The surface this nanobody covers is made of two helices, the β-strands beside them and the adjoining loops, with hydrophobic side chains lying among charged and polar ones. It belongs to a FabA/FabZ β-hydroxyacyl-(acyl-carrier-protein) dehydratase from Desulfovibrionaceae.

The target sequence is: MDLRNHIENSATTLESRDGAYTRSFCFKPDFPGFDGHFPDNPILPGVVQVLLGELSSLIGLSAEYPNKKFTLESVTRCKFLRPVKPDETLCLKFTIKAKELKYITICSLTVNGETAASYQLIFSPKADL

The starting nanobody is: EVQLVESGGGLVQPGGSLRLSCAASGFTSNAVSVIGWVRRAPGKGEELVARLWTNAGDTYYADSVKGRFTISADISKNTAYLQMNSLRVEDTAVYYCARLVVDPTRYEASWIWGQGTLVTVSS

Folding the sequences together gives this model.
């Protein structure tokens, strides 16, 4: 099973309220995203934390812009402020900002209200079909 | 395979009402709690008429239908609805029900469309 499928199977349904999108994750110690990072001290890798935002942002963008498909172009303003460990509930929140031909999701991940990561994902629309 | 089947279209006079239904089948854990209705009028492009986030109830309506159309869903019947009131000639279109599905291995969230149901508003 692909890492992305494991992520989606561990996620709550994305919710939209007042222009903000929220989703939660809880990864057990056997989650493949911890493999090799680190022996005897599992910590969720930053690239996996960004992937949580990417997959969730694609859902939100597709719901808001049904005639468009999107490609992630870049990640900016990326900060990792505390480790994320197994069995912690990780809350993702993001908003969508559309400007000209860029679609930006402004993402934060929190554990018990404390910021674990923040980043911005920049998407461009791709050709239909 | 995911399938969506619309029903409830027909001929109605201006000022009348219709209720469209959309029965869904074949959904698995890949379905997202987002349901939509899109219409295509003769000679025109596609217009998102309404969209519903079924878990939180957040809705969107096109300005052209706001106050006249209501989107809803019955999750237990896997069925979506569009209540259309105070119909106008310009509401004449083929109406498609749509649901968002996710393929995380391809980084895609895609709308699955039904085959459509025709609504004709004419005196």
């Amino acid at each position: 099973m692909d890492l992305r499928n494991h992520i989606e199977n561990s996620a709550t349904t994305l919710e939209s309220r007042d222009g903000a999108y929220t989703r939660s994750f809880c990864f057990k110690p056997d989650f493949p995203g911890f493999d090799g990072h680190f022996p005897d001290n599992p910590i969720l890798p930053g690239v996996v934390q960004v992937l949580l935002g990417e997959l969730s942002s694609l859902i939100g963008l597709s719901a808001e812009y049904p005639n468009k498909k999107f490609t992630l172009e870049s990640v900016t303003r990326c900060k990792f402020l505390r480790p994320v460990k197994p069995d912690e509930t990780l809350c993702l929140k993001f908003t969508i900002k559309a400007k000209e031909l860029k679609y930006i999701t402004i993402c934060s991940l929190t554990v018990n209200g404390e910021t674990a990561a923040s980043y911005q994902l920049i998407f461009s629309p791709k050709a239909d079909l | 395979e995911v399938q969506l089947v619309e029903s409830g279209g027909g001929l109605v006079q201006p000022g009348g009402s219709l209720r469209l239904s959309c029965a869904a089948s074949g959904f698995t854990s890949n379905a997202v709690s987002v349901i939509g209705w899109v219409r295509r009028a003769p000679g025109k492009g596609e217009e998102l008429v309404a969209r519903l986030w079924t878990n939180a109830g957040d809705t969107y309506y096109a300005d052209s239908v706001k106050g006249r159309f209501t989107i809803s869903a019955d999750i237990s019947k896997n069925t979506a609805y569009l209540q259309m009131n105070s119909l106008r000639v310009e509401d004449t279109a083929v109406y498609y029900c749509a649901r968002l599905v996710v393929d995380p291995t391809r980084y895609e969230a895609s709308w699955i469309w039904g085959q459509g149901t025709l609504v004709t508003v004419s005196s």

Residues are numbered sequentially along each chain, not by an antibody scheme. Each mutant is made from the best design so far and compared with it. All structures here are predicted, and the outcomes are computed from their interfaces rather than measured.

The first substitution, p.Arg51Tyr, replaces an arginine in the binder's CDR2 loop that forms a salt bridge with the target's Glu64. It is expected to reduce affinity sharply. The mutant has no reliable predicted pose, but a neutral tyrosine cannot keep the charge pairing, which is a likely cause.

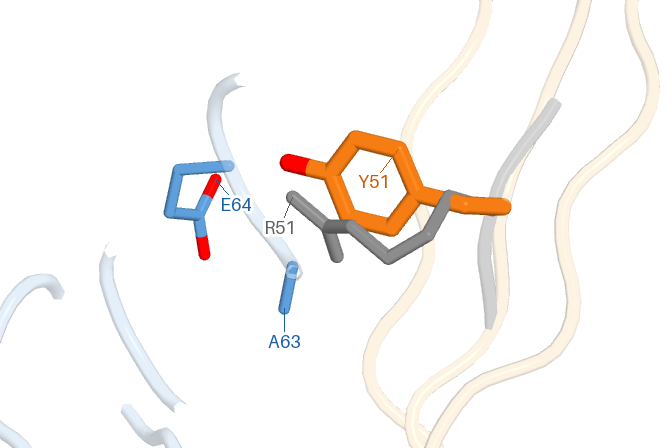
The p.Arg51Tyr mutant is laid onto the earlier pose, with the old side chain in gray, the new one in orange and the target's Ala63 and Glu64 in blue. Here and below, any dashes link polar atoms that lie close in one sampled model; the text follows the consensus of the predictions, so the two can differ.

In CDR3, p.Leu100Phe changes a leucine that rests against Ile59, Ser62 and Ala63 on a target helix. This mutant comes out behind in the prediction. Its placement on the target is uncertain, perhaps because a rigid ring fits this spot less well than leucine.

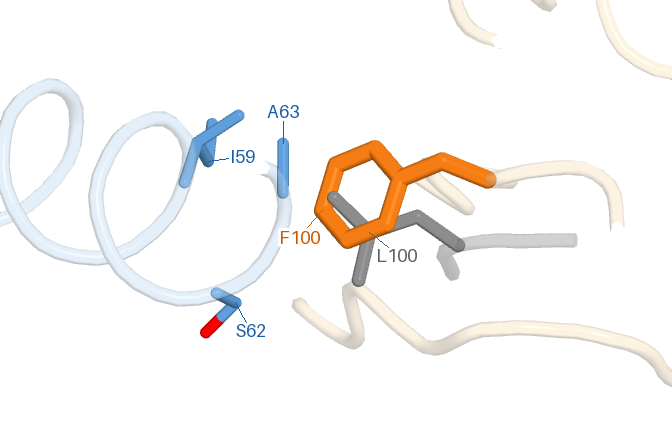
The p.Leu100Phe substitution is shown with the target's Ile59, Ser62 and Ala63.

Further along CDR3, p.Pro104Tyr replaces a proline that touches Arg4, Asn5 and Glu8 on the target's N-terminal helix. Predicted affinity is about the same, and the proline stays. Tyrosine keeps only the contact with Glu8, which suggests that the interface depends little on the exact packing here.

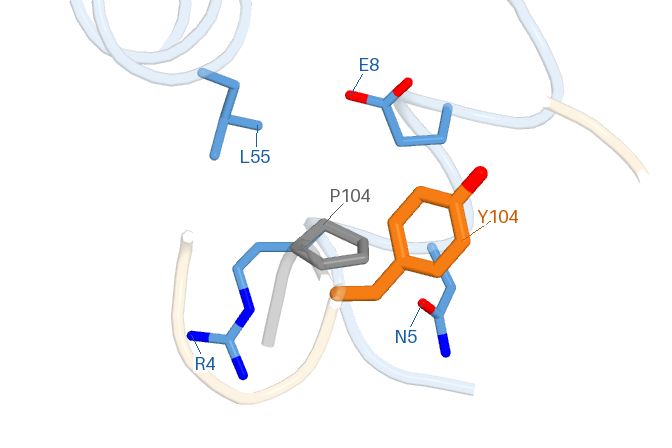
The target's Arg4, Asn5, Glu8 and Leu55 are drawn around p.Pro104Tyr.

The CDR1 substitution p.Val34Trp puts tryptophan where valine meets the target's Ala63. It is expected to hurt badly, and no convincing bound arrangement emerges. Two small side chains in contact imply a close approach, probably too close to admit an indole ring.

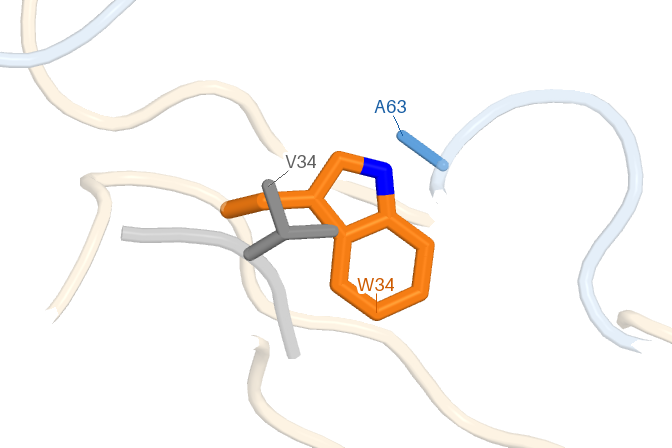
Here p.Val34Trp appears beside the target's Ala63.

With p.Arg51Leu, the arginine paired with the target's Glu64 becomes an aliphatic residue. The mutant comes out far behind in the prediction and cannot be placed with confidence. Leucine and tyrosine differ in shape yet fare alike, pointing to the missing positive charge as their shared problem.

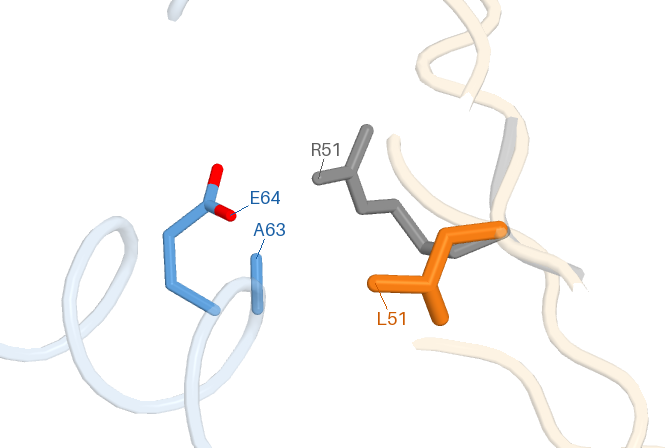
The p.Arg51Leu mutant is laid onto the earlier pose, next to the target's Ala63 and Glu64.

Back in CDR3, p.Ala109Leu enlarges an alanine whose backbone hydrogen-bonds to the target's Ser62. This is expected to reduce affinity, so the starting nanobody remains the best design so far. With no dependable pose, the cause is unclear, though leucine's shape may not suit the loop as it sits in this design.

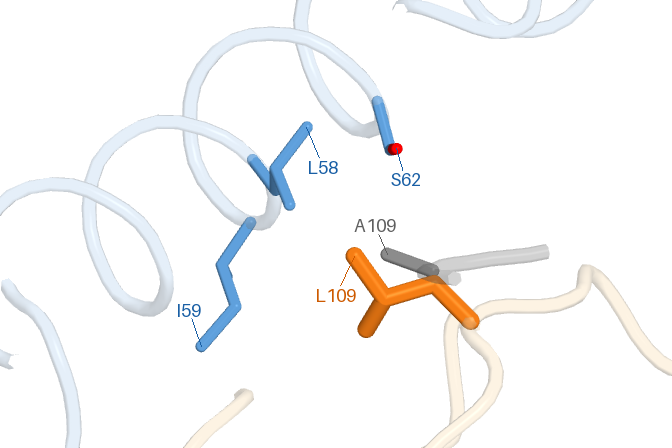
The p.Ala109Leu site is shown with the target's Leu58, Ile59 and Ser62.

The substitution p.Asn30Ser shortens a CDR1 residue that has no consistent contact with the target. It is expected to enhance affinity greatly, and it is carried forward. The backbone of Ser30 now hydrogen-bonds to the target's Thr13, and its neighbor Ala31 pairs backbone to backbone with the target's Leu14. The binder's Asn55 gives up its own bond to that leucine's backbone, while its Tyr107 gains contact with the target's Asn5. The smaller side chain probably lets CDR1 settle where its main chain can meet the target's.

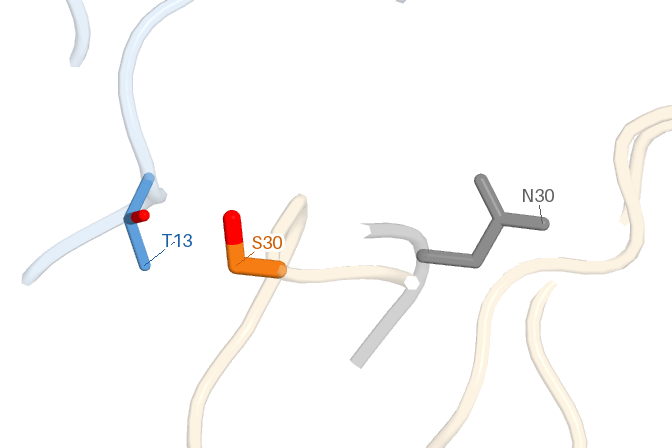
For p.Asn30Ser, the old binder is laid onto the new pose beside the target's Thr13.

Next door, p.Ala31Gln changes the alanine that now shares a backbone hydrogen bond with the target's Leu14. The mutant comes out behind in the prediction and is set aside. Gln31 loses that bond and only grazes the target's Thr13, so in this design the longer side chain seems to disturb the loop's approach.

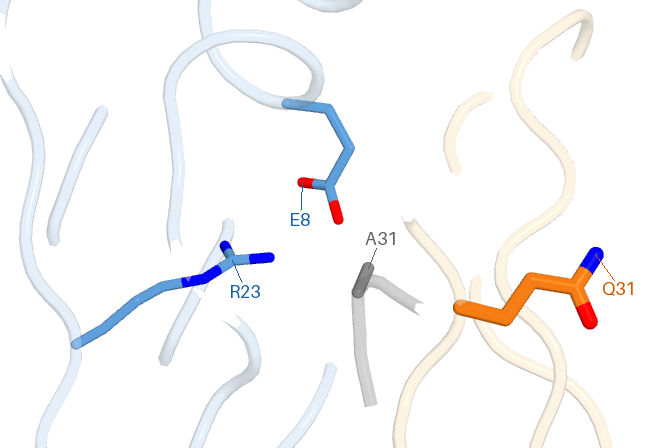
The target's Glu8 and Arg23 are drawn with p.Ala31Gln.

In the best design so far, the binder's Ala109 lies against the target's Ile59, and p.Ala109Ile gives it a branched side chain. This is expected to help, and it joins Ser30 in the design. Ile109 touches both Leu58 and Ile59 of the target and makes a backbone hydrogen bond to Lys69. Fuller coverage of the hydrophobic helix face is a plausible reason. Leucine was tried before Ser30 was present, so its poorer result could reflect either its different branching or its surroundings.

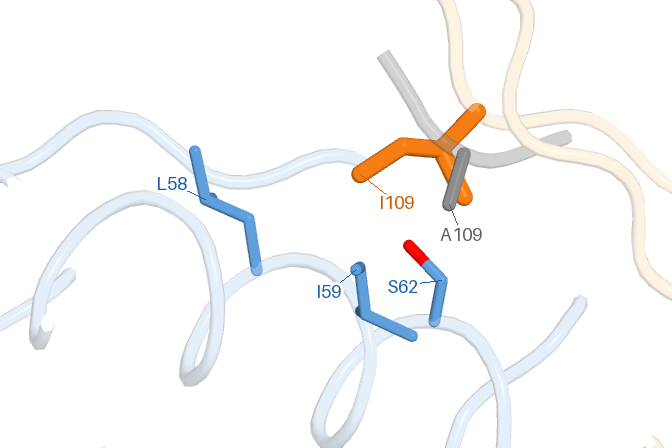
The p.Ala109Ile site is shown with the target's Leu58, Ile59 and Ser62.

With Ile109 in place, p.Ala31Gln is tried again, on an alanine still bonded to the backbone of the target's Leu14. This time the prediction is about level, and alanine is retained. Gln31 preserves the backbone bond and also touches the target's Glu8. Together, the two glutamine mutants suggest that keeping this bond matters more than adding a side-chain contact.

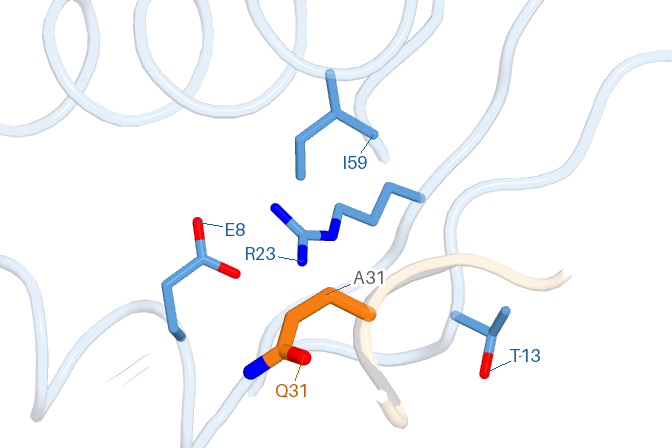
Here p.Ala31Gln appears among the target's Glu8, Thr13, Arg23 and Ile59.

The CDR3 substitution p.Thr105Arg replaces a threonine that just brushes the target's Asn5. Expected affinity hardly changes, and the substitution is not kept. Arginine makes the same glancing contact, apparently finding no partner for its charge.

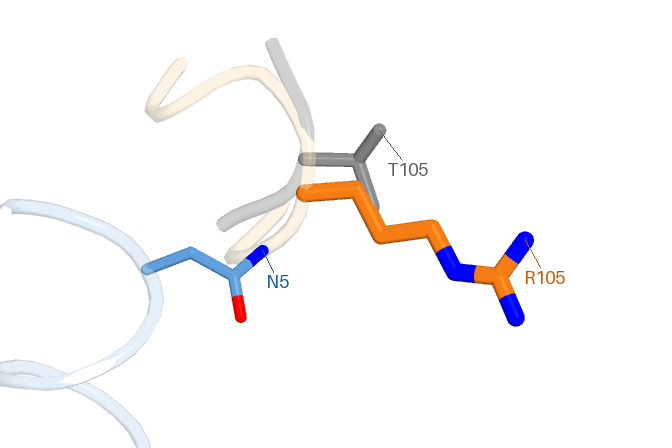
The target's Asn5 is shown beside p.Thr105Arg.

In CDR2, p.Asp58Leu swaps out an aspartate that both touches and hydrogen-bonds to the target's Ser16. The change is expected to hurt. Leucine still reaches the serine, but its side chain cannot accept a hydrogen bond, and the binder's Ala56 loses contact with the target's Arg17. This strand appears to prefer a polar partner.

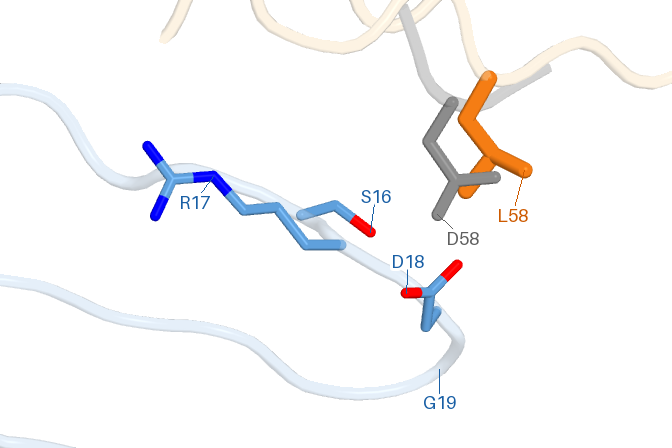
The p.Asp58Leu substitution is drawn with the target's Ser16, Arg17, Asp18 and Gly19.

Also in CDR2, p.Trp53Tyr exchanges one aromatic residue for another. The tryptophan spans the target's Leu14, Glu15, Ser16, Tyr21 and Ala63 and hydrogen-bonds to Glu64. The mutant comes out far behind in the prediction. Tyrosine keeps the Glu64 bond but otherwise reaches only Ser16 and Ala63. The binder also loses the backbone bonds made by Ser30 and Ala31, along with Ala56's contact with the target's Arg17. The broad indole likely bridges strand and helix in a way that steadies the neighboring loop too.

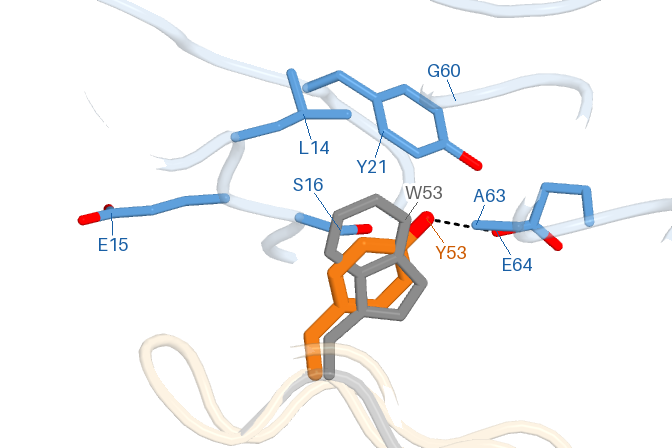
The target's Leu14, Glu15, Ser16, Tyr21, Ala63 and Glu64 surround p.Trp53Tyr.

Near the end of CDR3, p.Trp111Glu replaces a tryptophan that hydrogen-bonds to the backbone of the target's Ser62 and leans on Ala63 and Pro66. It is expected to reduce affinity steeply, and the model offers no trustworthy pose. Glutamate has neither the ring's flat surface nor its hydrogen-bond donor, and burying a charge here would probably add to the cost.

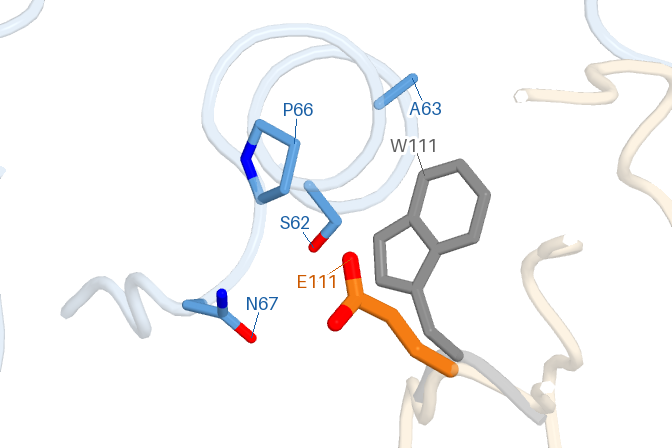
The p.Trp111Glu site is shown with the target's Ser62, Ala63, Pro66 and Asn67.

The substitution p.Tyr107Phe removes the hydroxyl from a CDR3 tyrosine that contacts the target's Arg4 and Leu55. This mutant comes out ahead in the prediction and becomes the best design so far. Phe107 keeps both contacts and adds the target's Glu8, Leu58 and Ile59. Without a polar tip to satisfy, the ring can presumably nestle more closely between the two helices.

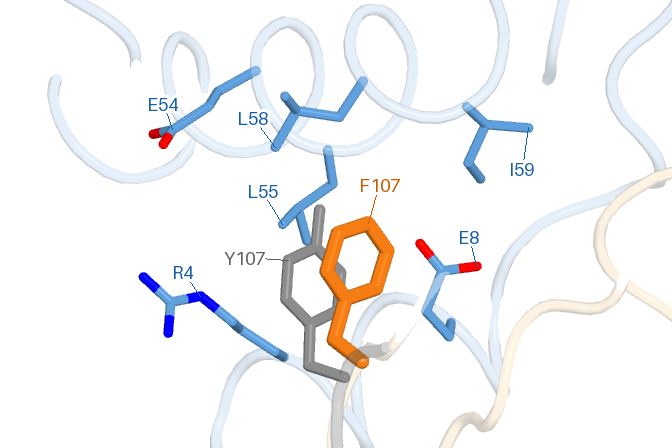
The target's Arg4, Glu8, Glu54, Leu55, Leu58 and Ile59 are drawn around p.Tyr107Phe.

In the design carrying Phe107, p.Thr105Arg again replaces a threonine that skims the target's Asn5. The prediction is essentially a tie, so threonine stays. Arginine also does no more than skim that residue, as would be expected at the rim of an interface.

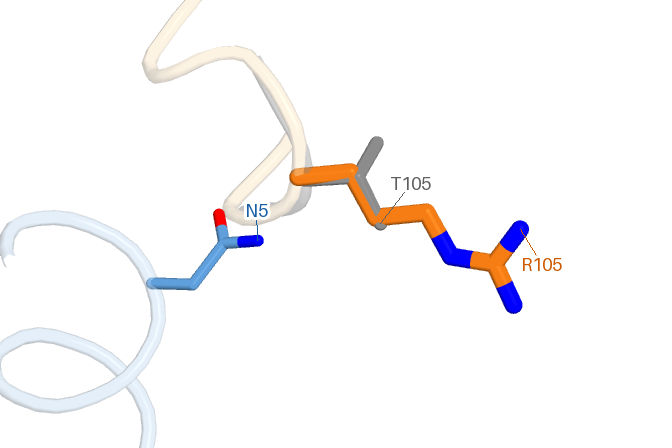
Here p.Thr105Arg appears with the target's Asn5.

The best design overall combines p.Asn30Ser, p.Tyr107Phe and p.Ala109Ile. It comes out far ahead of the starting nanobody in the prediction, and its interface is modelled with confidence.

Its sequence is: EVQLVESGGGLVQPGGSLRLSCAASGFTSSAVSVIGWVRRAPGKGEELVARLWTNAGDTYYADSVKGRFTISADISKNTAYLQMNSLRVEDTAVYYCARLVVDPTRFEISWIWGQGTLVTVSS

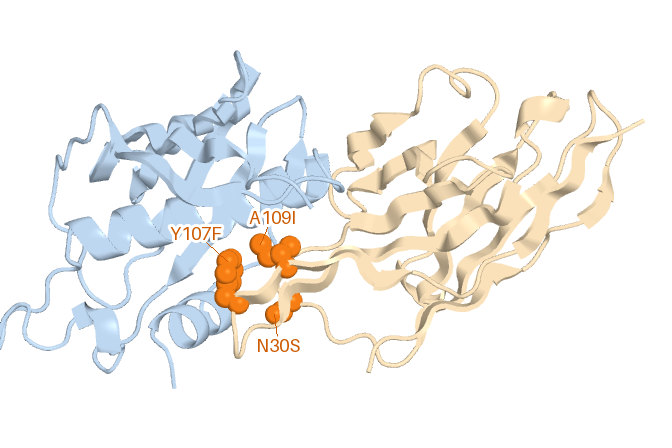
The whole final complex shows the target in pale blue, the binder in pale orange and the side chains that differ from the start as orange spheres.

Against this target, the predictions favor a binder that grips the helices and the neighboring strand together. On the hydrophobic patch formed by the target's Leu55, Leu58 and Ile59, they prefer nonpolar side chains of the right shape, namely the binder's Phe107 and Ile109. Around the target's Ala63, they favor the binder's compact Val34 and aliphatic Leu100, along with tryptophans at 53 and 111 that each supply a broad ring and a hydrogen bond.

The favored polar contacts are just as specific: the binder's Arg51 opposite the target's Glu64, its Asp58 opposite the target's Ser16, and small residues at 30 and 31 that bring the CDR1 backbone up to the target's Thr13 and Leu14. The changes to avoid in the binder are bulky rings at 34 or 100, a neutral residue at 51, a smaller ring at 53, a hydrophobic residue at 58 and an acid at 111. At 104 and 105, the substitutions tried make little difference to predicted affinity.